Client: My target is CueR, an HTH-type transcriptional regulator from Cellvibrionales: MNISQAARASGLSAKTIRYYEDIGLVVPAQRADNGYRQYGEADLDELQFLSRARQMGFDLDECRQLLSLLRDHSRHSAQARELVLEKSRQVRERIRQLKVMQRQLDDMARRCRGDDGPDCAILDDLSGGEHRHV

The starting nanobody is: QVQLQESGGGLVQAGGSLRLSCAASGSGFRLLVVDWDRQAPGKQRELVATITPSGKTNYADSVKGRFTISRDNAKNTVYLQMNSLKPEDTAVYYCNALIIDPGDQLAEYWGQGTQVTVSS

A model of the two together, with the target as the first chain:
């Protein structure tokens, strides 16, 4: 398949695929006789793996480590598990932060449920530096 | 926030030369893969030239030997030197780039385009 087909099948942009090749994250695609890039199933499997790992929040260095474990037939499941557990911890902390934000928004809404309409505390809370320039 | 600004377009006689510039502005980003595309009226947009962070370049067959893409990382600017221009090179030329921000996020940006018109 060509780079456009590989991009659609992996969910990565063609420019991102070229970048991953340039930095050695994936093996550069072989060239057909006409000079265009050709992607096989193994190439696509790695691109799809990278797409999913990036969506889960792994950075490029972590993706490089995961790919090296995938390519190594002896497989280092303990190292992969450790990377996943650390990412899970980071996600859990982000969830905690978002729950704090949610409670703050709910509290703002409760404080402005009166009948006074537009002159409520919500604008004061959101506009700390913007509305009142404090 | 990253913005791309193309410049250097204009009217030139066939056989002439132009140098296009694509300047990226903003803070905390790195400019990665950069392409020049072009679109003539009523035609599909086509890739003209590409350059990677390592300096690897590729060109469309229609411009090989006439166009040269280059980059100046200190200025966050990419250039397209266009020599031996032909009327069929008449198009709007677009810069588009992959960038990475300090948060390790990849994003693509497009410029507004610059008109190149080659008269016979």
């Amino acid at each position: 398949m060509n780079i456009s087909q590989a991009a659609r099948a992996s969910g990565l942009s063609a420019k991102t695929i070229r970048y991953y090749e340039d930095i050695g994250l994936v093996v550069p695609a072989q060239r057909a006789d006409n000079g265009y890039r050709q992607y096989g199933e193994a190439d696509l499997d790695e691109l799809q793996f990278l797409s999913r790992a990036r969506q889960m929040g792994f950075d490029l260095d972590e993706c490089r480590q995961l790919l090296s474990l995938l390519r190594d037939h002896s497989r280092h499941s303990a190292q992969a598990r450790e990377l996943v557990l650390e990412k899970s911890r980071q996600v859990r902390e982000r969830i905690r932060q978002l729950k704090v934000m949610q409670r703050q928004l709910d509290d703002m809404a409760r404080r402005c449920r009166g009948d006074d309409g537009p002159d409520c505390a919500i604008l004061d809370d959101l506009s700390g530096g913007e509305h009142r320039h404090v | 926030q990253v913005q791309l600004q193309e410049s250097g377009g204009g009217l030139v006689q066939a056989g002439g030369s132009l140098r296009l510039s694509c300047a990226a502005s903003g803070s905390g980003f790195r400019l990665l893969v950069v392409d020049w595309d072009r679109q003539a009226p009523g035609k599909q947009r086509e890739l003209v030239a590409t350059i990677t962070p390592s300096g690897k370049t590729n060109y469309a067959d229609s411009v090989k030997g006439r166009f040269t893409i280059s980059r100046d990382n200190a200025k966050n600017t990419v250039y397209l030197q266009m020599n031996s221009l032909k009327p069929e090179d008449t198009a709007v030329y677009y810069c588009n780039a992959l960038i990475i921000d300090p948060g390790d996020q990849l994003a693509e940006y497009w410029g507004q385009g610059t008109q190149v018109t080659v008269s016979s």

Where do they meet?

Consultant: The modelled site is mostly helical. It includes the target's basic Lys15, Arg18 and Arg54, aromatic Tyr19 and Tyr20, and acidic Asp22, with Arg31 and Arg37 on nearby strands. Numbering is sequential along each chain, with no antibody scheme. All structures and outcomes here are computed, and none is confirmed by experiment.

Client: Each round is compared with the parent, the best design so far. What does D104E do in CDR3?

Consultant: It is predicted to be severely damaging. The binder's Asp104 makes a salt bridge and a backbone hydrogen bond with target Arg54, rests against Asp59 and hydrogen-bonds to the backbone of Leu60. The glutamate variant has no reliable placement. Since the charge is unchanged, the extra methylene probably spoils the fit.

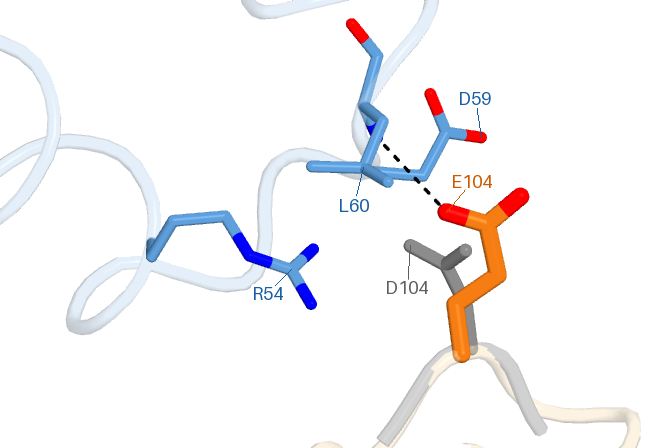
D104E is shown with the old side chain in gray, the new in orange, and target Arg54, Asp59 and Leu60 in blue. Each close-up shows one of several predicted models, with close polar atoms joined by dashes; the discussion ignores those that don't recur across predictions.

Client: And T50Y, in CDR2?

Consultant: By the model, that variant is far less likely to bind. The parent's Thr50 hydrogen-bonds to target Arg18, whereas tyrosine leaves the binding mode uncertain. It keeps a hydroxyl, but its ring may need more room than is available.

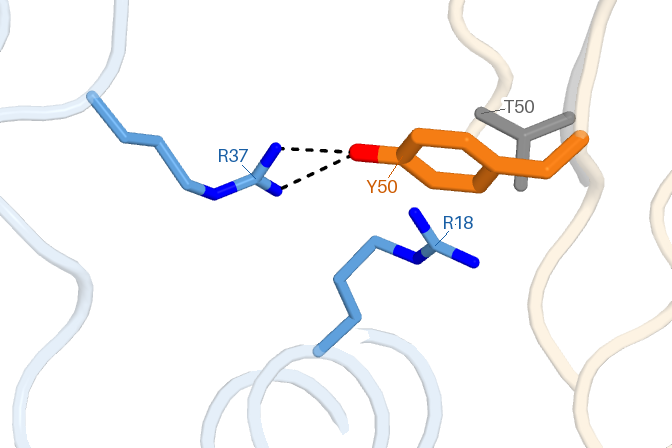
T50Y is shown with target Arg18 and Arg37.

Client: What about N58D, also in CDR2?

Consultant: This substitution is predicted to be advantageous, and the variant becomes the parent. Asn58 only grazes target Arg31 and Arg37, while the similarly sized Asp58 forms salt bridges with both. Elsewhere, binder Asp35 gains packing against target Lys15 and binder Glu108 gains a salt bridge to it, though Asp35 and Thr50 lose their polar links to target Arg18. Matching the arginines' charge seems to outweigh those losses.

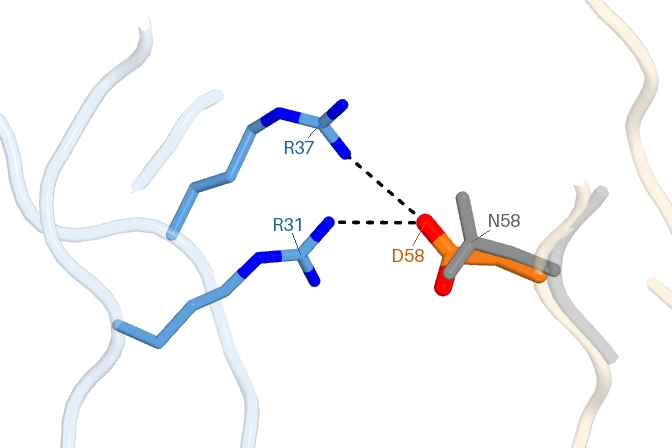
N58D is shown with target Arg31 and Arg37.

Client: With Asp58 carried forward, how does D35K fare in CDR1?

Consultant: It is predicted to be highly damaging. Binder Asp35 lies against target Lys15 and forms a salt bridge with it. With lysine, no dependable complex emerges, plausibly because attraction turns into repulsion.

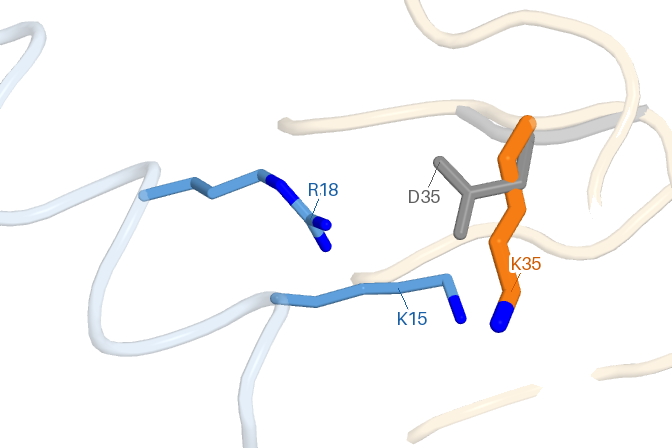
D35K is laid onto the parent's pose beside target Lys15 and Arg18.

Client: What happens with S54F in CDR2?

Consultant: Binding becomes much less likely, by the model. The binder's Ser54 hydrogen-bonds to target Asp22 through both side chain and backbone, and the phenylalanine variant cannot be placed with confidence. The missing hydroxyl, the added bulk or both could be responsible.

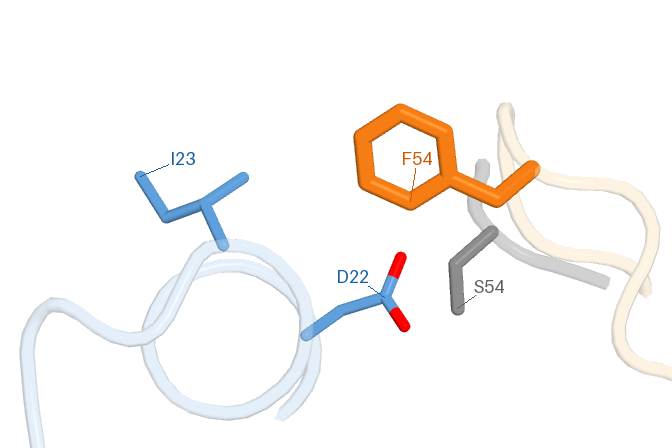
S54F is shown with target Asp22 and Ile23.

Client: Back in CDR3, what about D104W?

Consultant: The prediction is that it is very damaging. Asp104's network with target Arg54, Asp59 and Leu60 gives way to an unresolved interface. Tryptophan is both uncharged and bulky, and together with the glutamate result this suggests that the position needs a short acid.

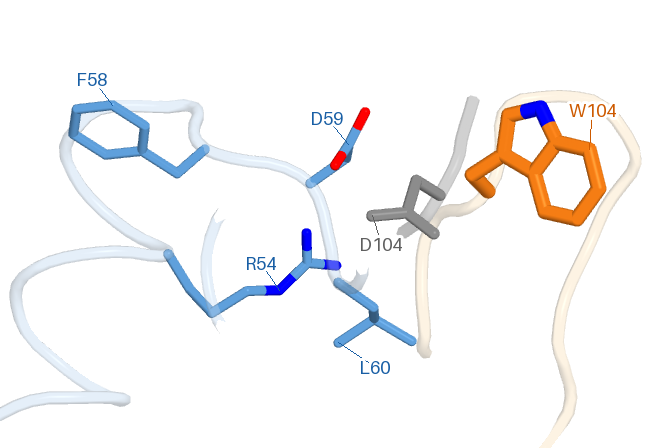
D104W is shown with target Arg54, Phe58, Asp59 and Leu60.

Client: How does S54R compare with the parent?

Consultant: It is less likely to bind, by the model, though the drop is smaller than with phenylalanine. The binder's new arginine keeps the backbone hydrogen bond to target Asp22, lies against that residue and bonds to its backbone. Serine's bond to the Asp22 side chain is lost, and no salt bridge replaces it. A well-placed hydroxyl apparently serves better here than an opposite charge on a long arm.

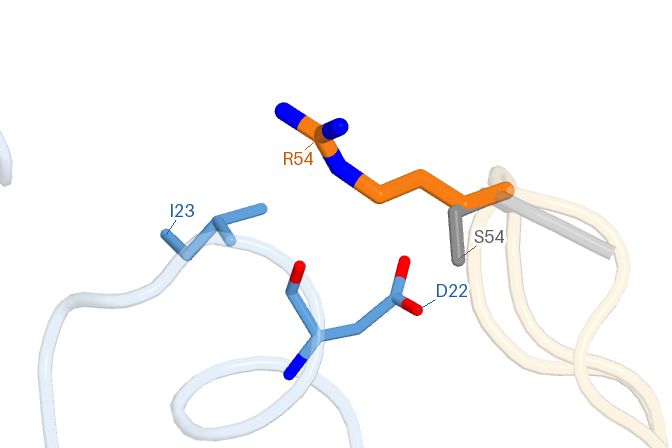
S54R is shown with target Asp22 and Ile23.

Client: What does A97F do in CDR3?

Consultant: It is predicted to be damaging. Alanine and phenylalanine alike make only glancing contact with target Lys15, and binder Asp35 even regains its salt bridge to target Arg18. The contacts do not explain this result.

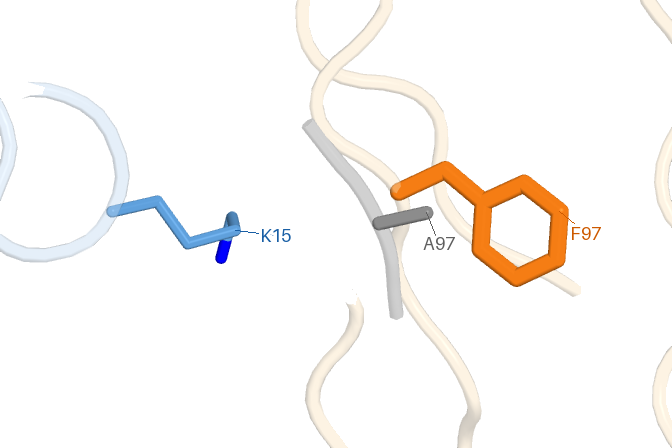
A97F is shown with target Lys15.

Client: And E108L, further along that loop?

Consultant: The model makes this variant less likely to bind. Binder Glu108 hydrogen-bonds to target Ser13 and pairs with the charge of Lys15. Leucine still touches both but can make neither polar interaction, which probably accounts for the decline. Binder Asp58 also loses its salt bridge to target Arg37.

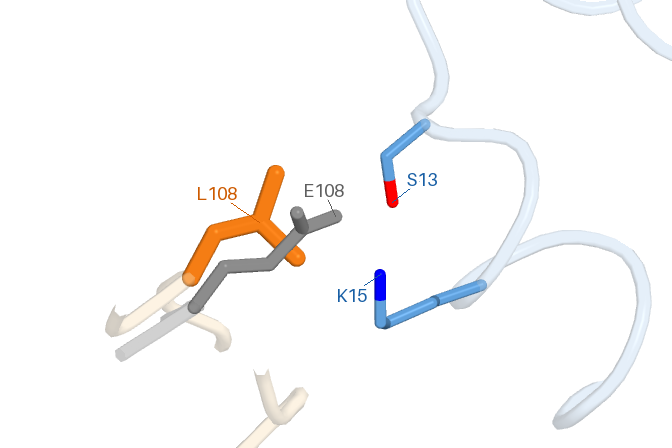
E108L is shown with target Ser13 and Lys15.

Client: What comes of T52R in CDR2?

Consultant: A strongly damaging effect is predicted. The parent's Thr52 sits against target Asp22 and hydrogen-bonds to it, but the arginine variant finds no convincing docked arrangement. Arginine could pair with an aspartate in principle, yet it may be too long for so close a contact.

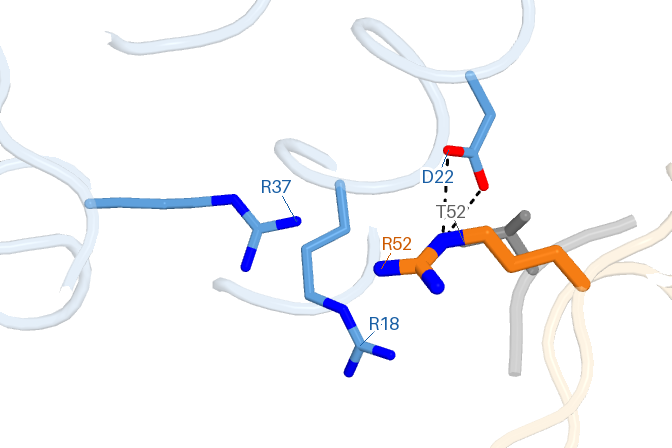
T52R is shown with target Arg18, Asp22 and Arg37.

Client: How about Q105R in CDR3?

Consultant: It is predicted to be tolerated, with essentially no change, so the parent keeps Gln105. Neither side chain engages the target consistently, which may be why the added charge matters little. Binder Glu108 loses its packing against target Lys15 at no evident cost.

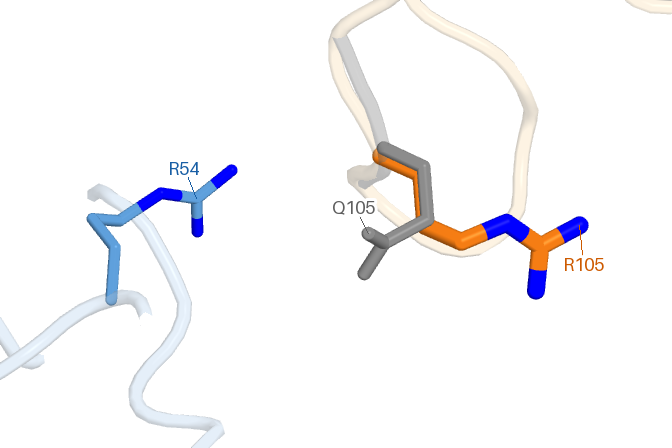
Q105R is shown with target Arg54.

Client: And N96W, in the same loop?

Consultant: That design is much less likely to bind, by the model. Binder Asn96 nestles against target Lys15 and hydrogen-bonds to it. With tryptophan the nanobody's position is uncertain, perhaps because the large ring crowds the lysine while depriving it of a polar partner.

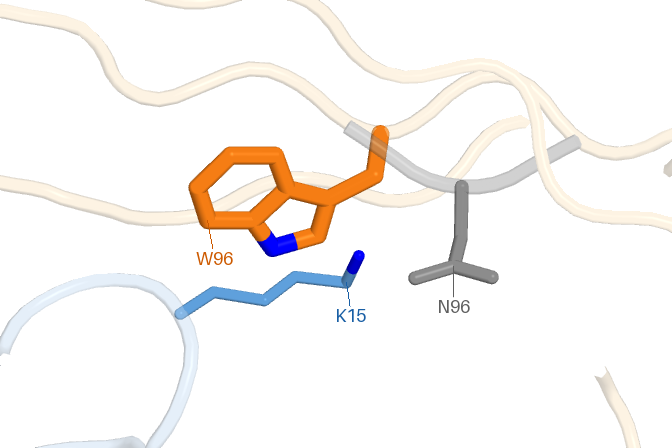
N96W is shown with target Lys15.

Client: What does the round with D58S in CDR2 show?

Consultant: Serine is predicted to be heavily damaging. Asp58's salt bridges to target Arg31 and Arg37 vanish, and Ser58 makes no lasting contact. Target Lys15 also loses its packing with binder Asp35 and its bridge to Glu108, although Asp35 pairs with target Arg18 again. Neutral asparagine and serine both trail aspartate, which points to charge as the useful feature.

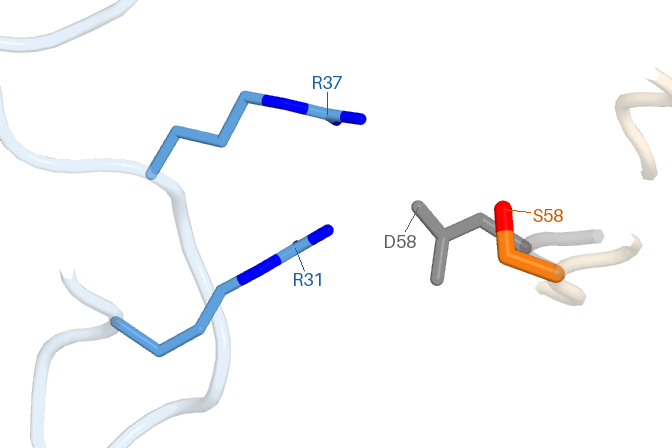
D58S is shown with target Arg31 and Arg37.

Client: What about L98A in CDR3?

Consultant: By the model, binding is far less likely. Binder Leu98 lies against target Lys15 and Tyr19, whereas alanine reaches only the lysine. Binder Asp58 also lets go of target Arg37, and Asp104 of target Asp59 and Leu60. New contacts with target Arg18 and Asp22 do not compensate. Leucine's nonpolar bulk against the tyrosine may help seat the whole interface.

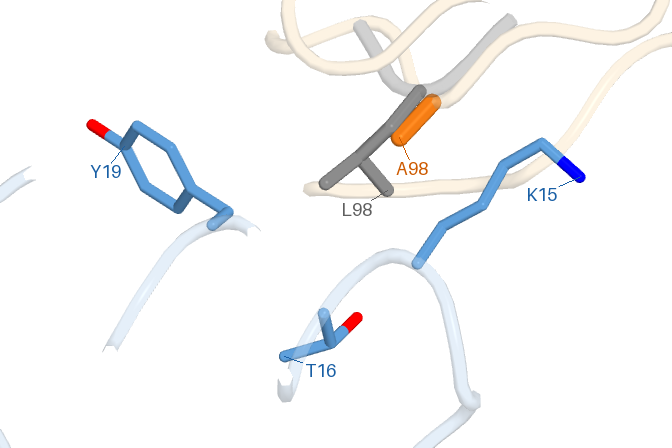
L98A is shown with target Lys15, Thr16 and Tyr19.

Client: Returning to CDR1, how does D35L fare?

Consultant: It is predicted to be severely damaging. Leucine cannot reproduce Asp35's salt bridge with target Lys15, and the variant has no trustworthy pose. Since both lysine and neutral leucine do poorly, the position appears to need the acid itself.

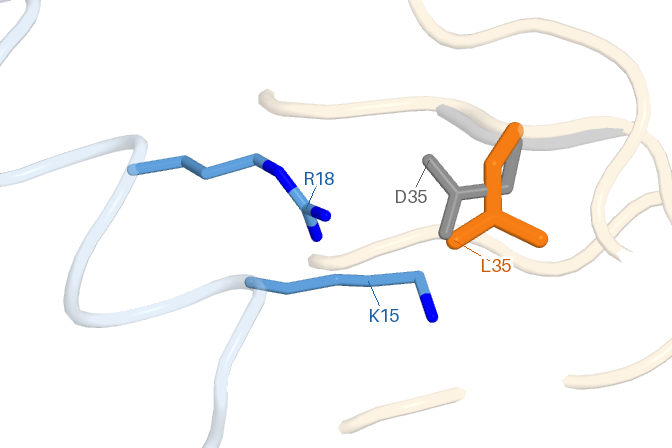
D35L is laid onto the parent's pose beside target Lys15 and Arg18.

Client: And L106F in CDR3?

Consultant: This variant is more likely to bind, by the model, and becomes the parent. Before the substitution, Leu106 only brushes target Thr16, Tyr19, Tyr20 and Arg54. Phe106 settles against Thr16, both tyrosines and Leu60, although binder Glu108 loses its packing against target Lys15. The broader aromatic ring probably fills this largely nonpolar patch better.

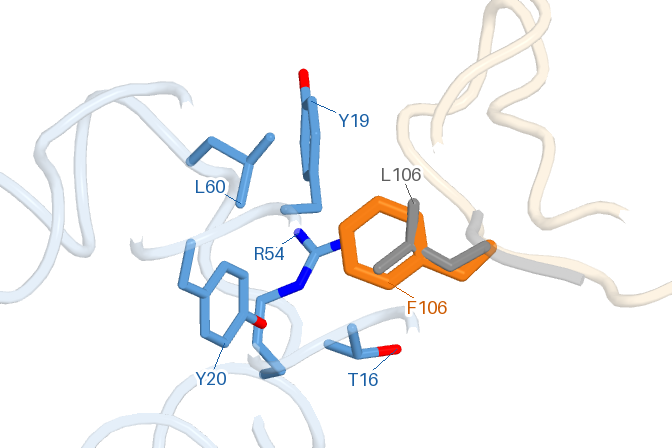
L106F is shown with target Thr16, Tyr19, Tyr20, Arg54 and Leu60.

Client: Which design comes out best overall?

Consultant: The one carrying N58D and L106F. By the model, it is far more likely to bind than the starting nanobody, though confidence in its interface is moderate. Its sequence is: QVQLQESGGGLVQAGGSLRLSCAASGSGFRLLVVDWDRQAPGKQRELVATITPSGKTDYADSVKGRFTISRDNAKNTVYLQMNSLKPEDTAVYYCNALIIDPGDQFAEYWGQGTQVTVSS

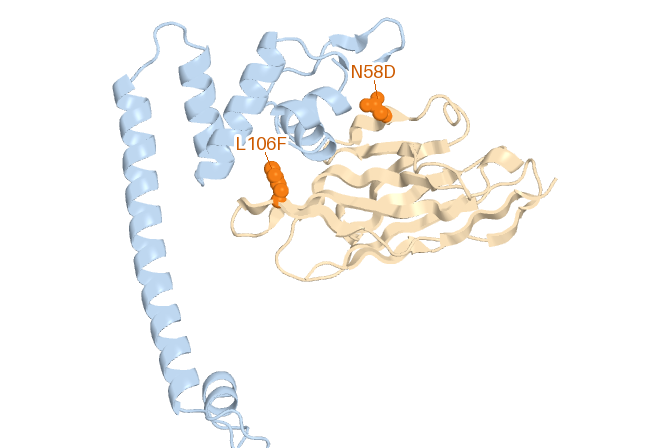
The whole final complex shows the target in pale blue and the binder in pale orange, with the N58D and L106F side chains as orange spheres.

Client: So what does this target want from a binder?

Consultant: The predictions favor acids facing its basic residues: binder Asp35 and Glu108 at target Lys15, Asp58 at target Arg31 and Arg37, and the short Asp104 at target Arg54. Around the target's Tyr19 and Tyr20 they favor nonpolar bulk, supplied by binder Leu98 and Phe106. Binder Leu32, Val33 and Pro53 also cover Tyr19, though no round varies them.

Compact polar side chains are preferred at binder Thr52 and Ser54 beside target Asp22, at Thr50 beside target Arg18, and at Asn96 beside target Lys15. The predictions argue against putting large residues at those positions or at binder Ala97, removing the interface acids, lengthening Asp104 or trimming Leu98. A complementary charge appears to help only when the side chain carrying it also fits.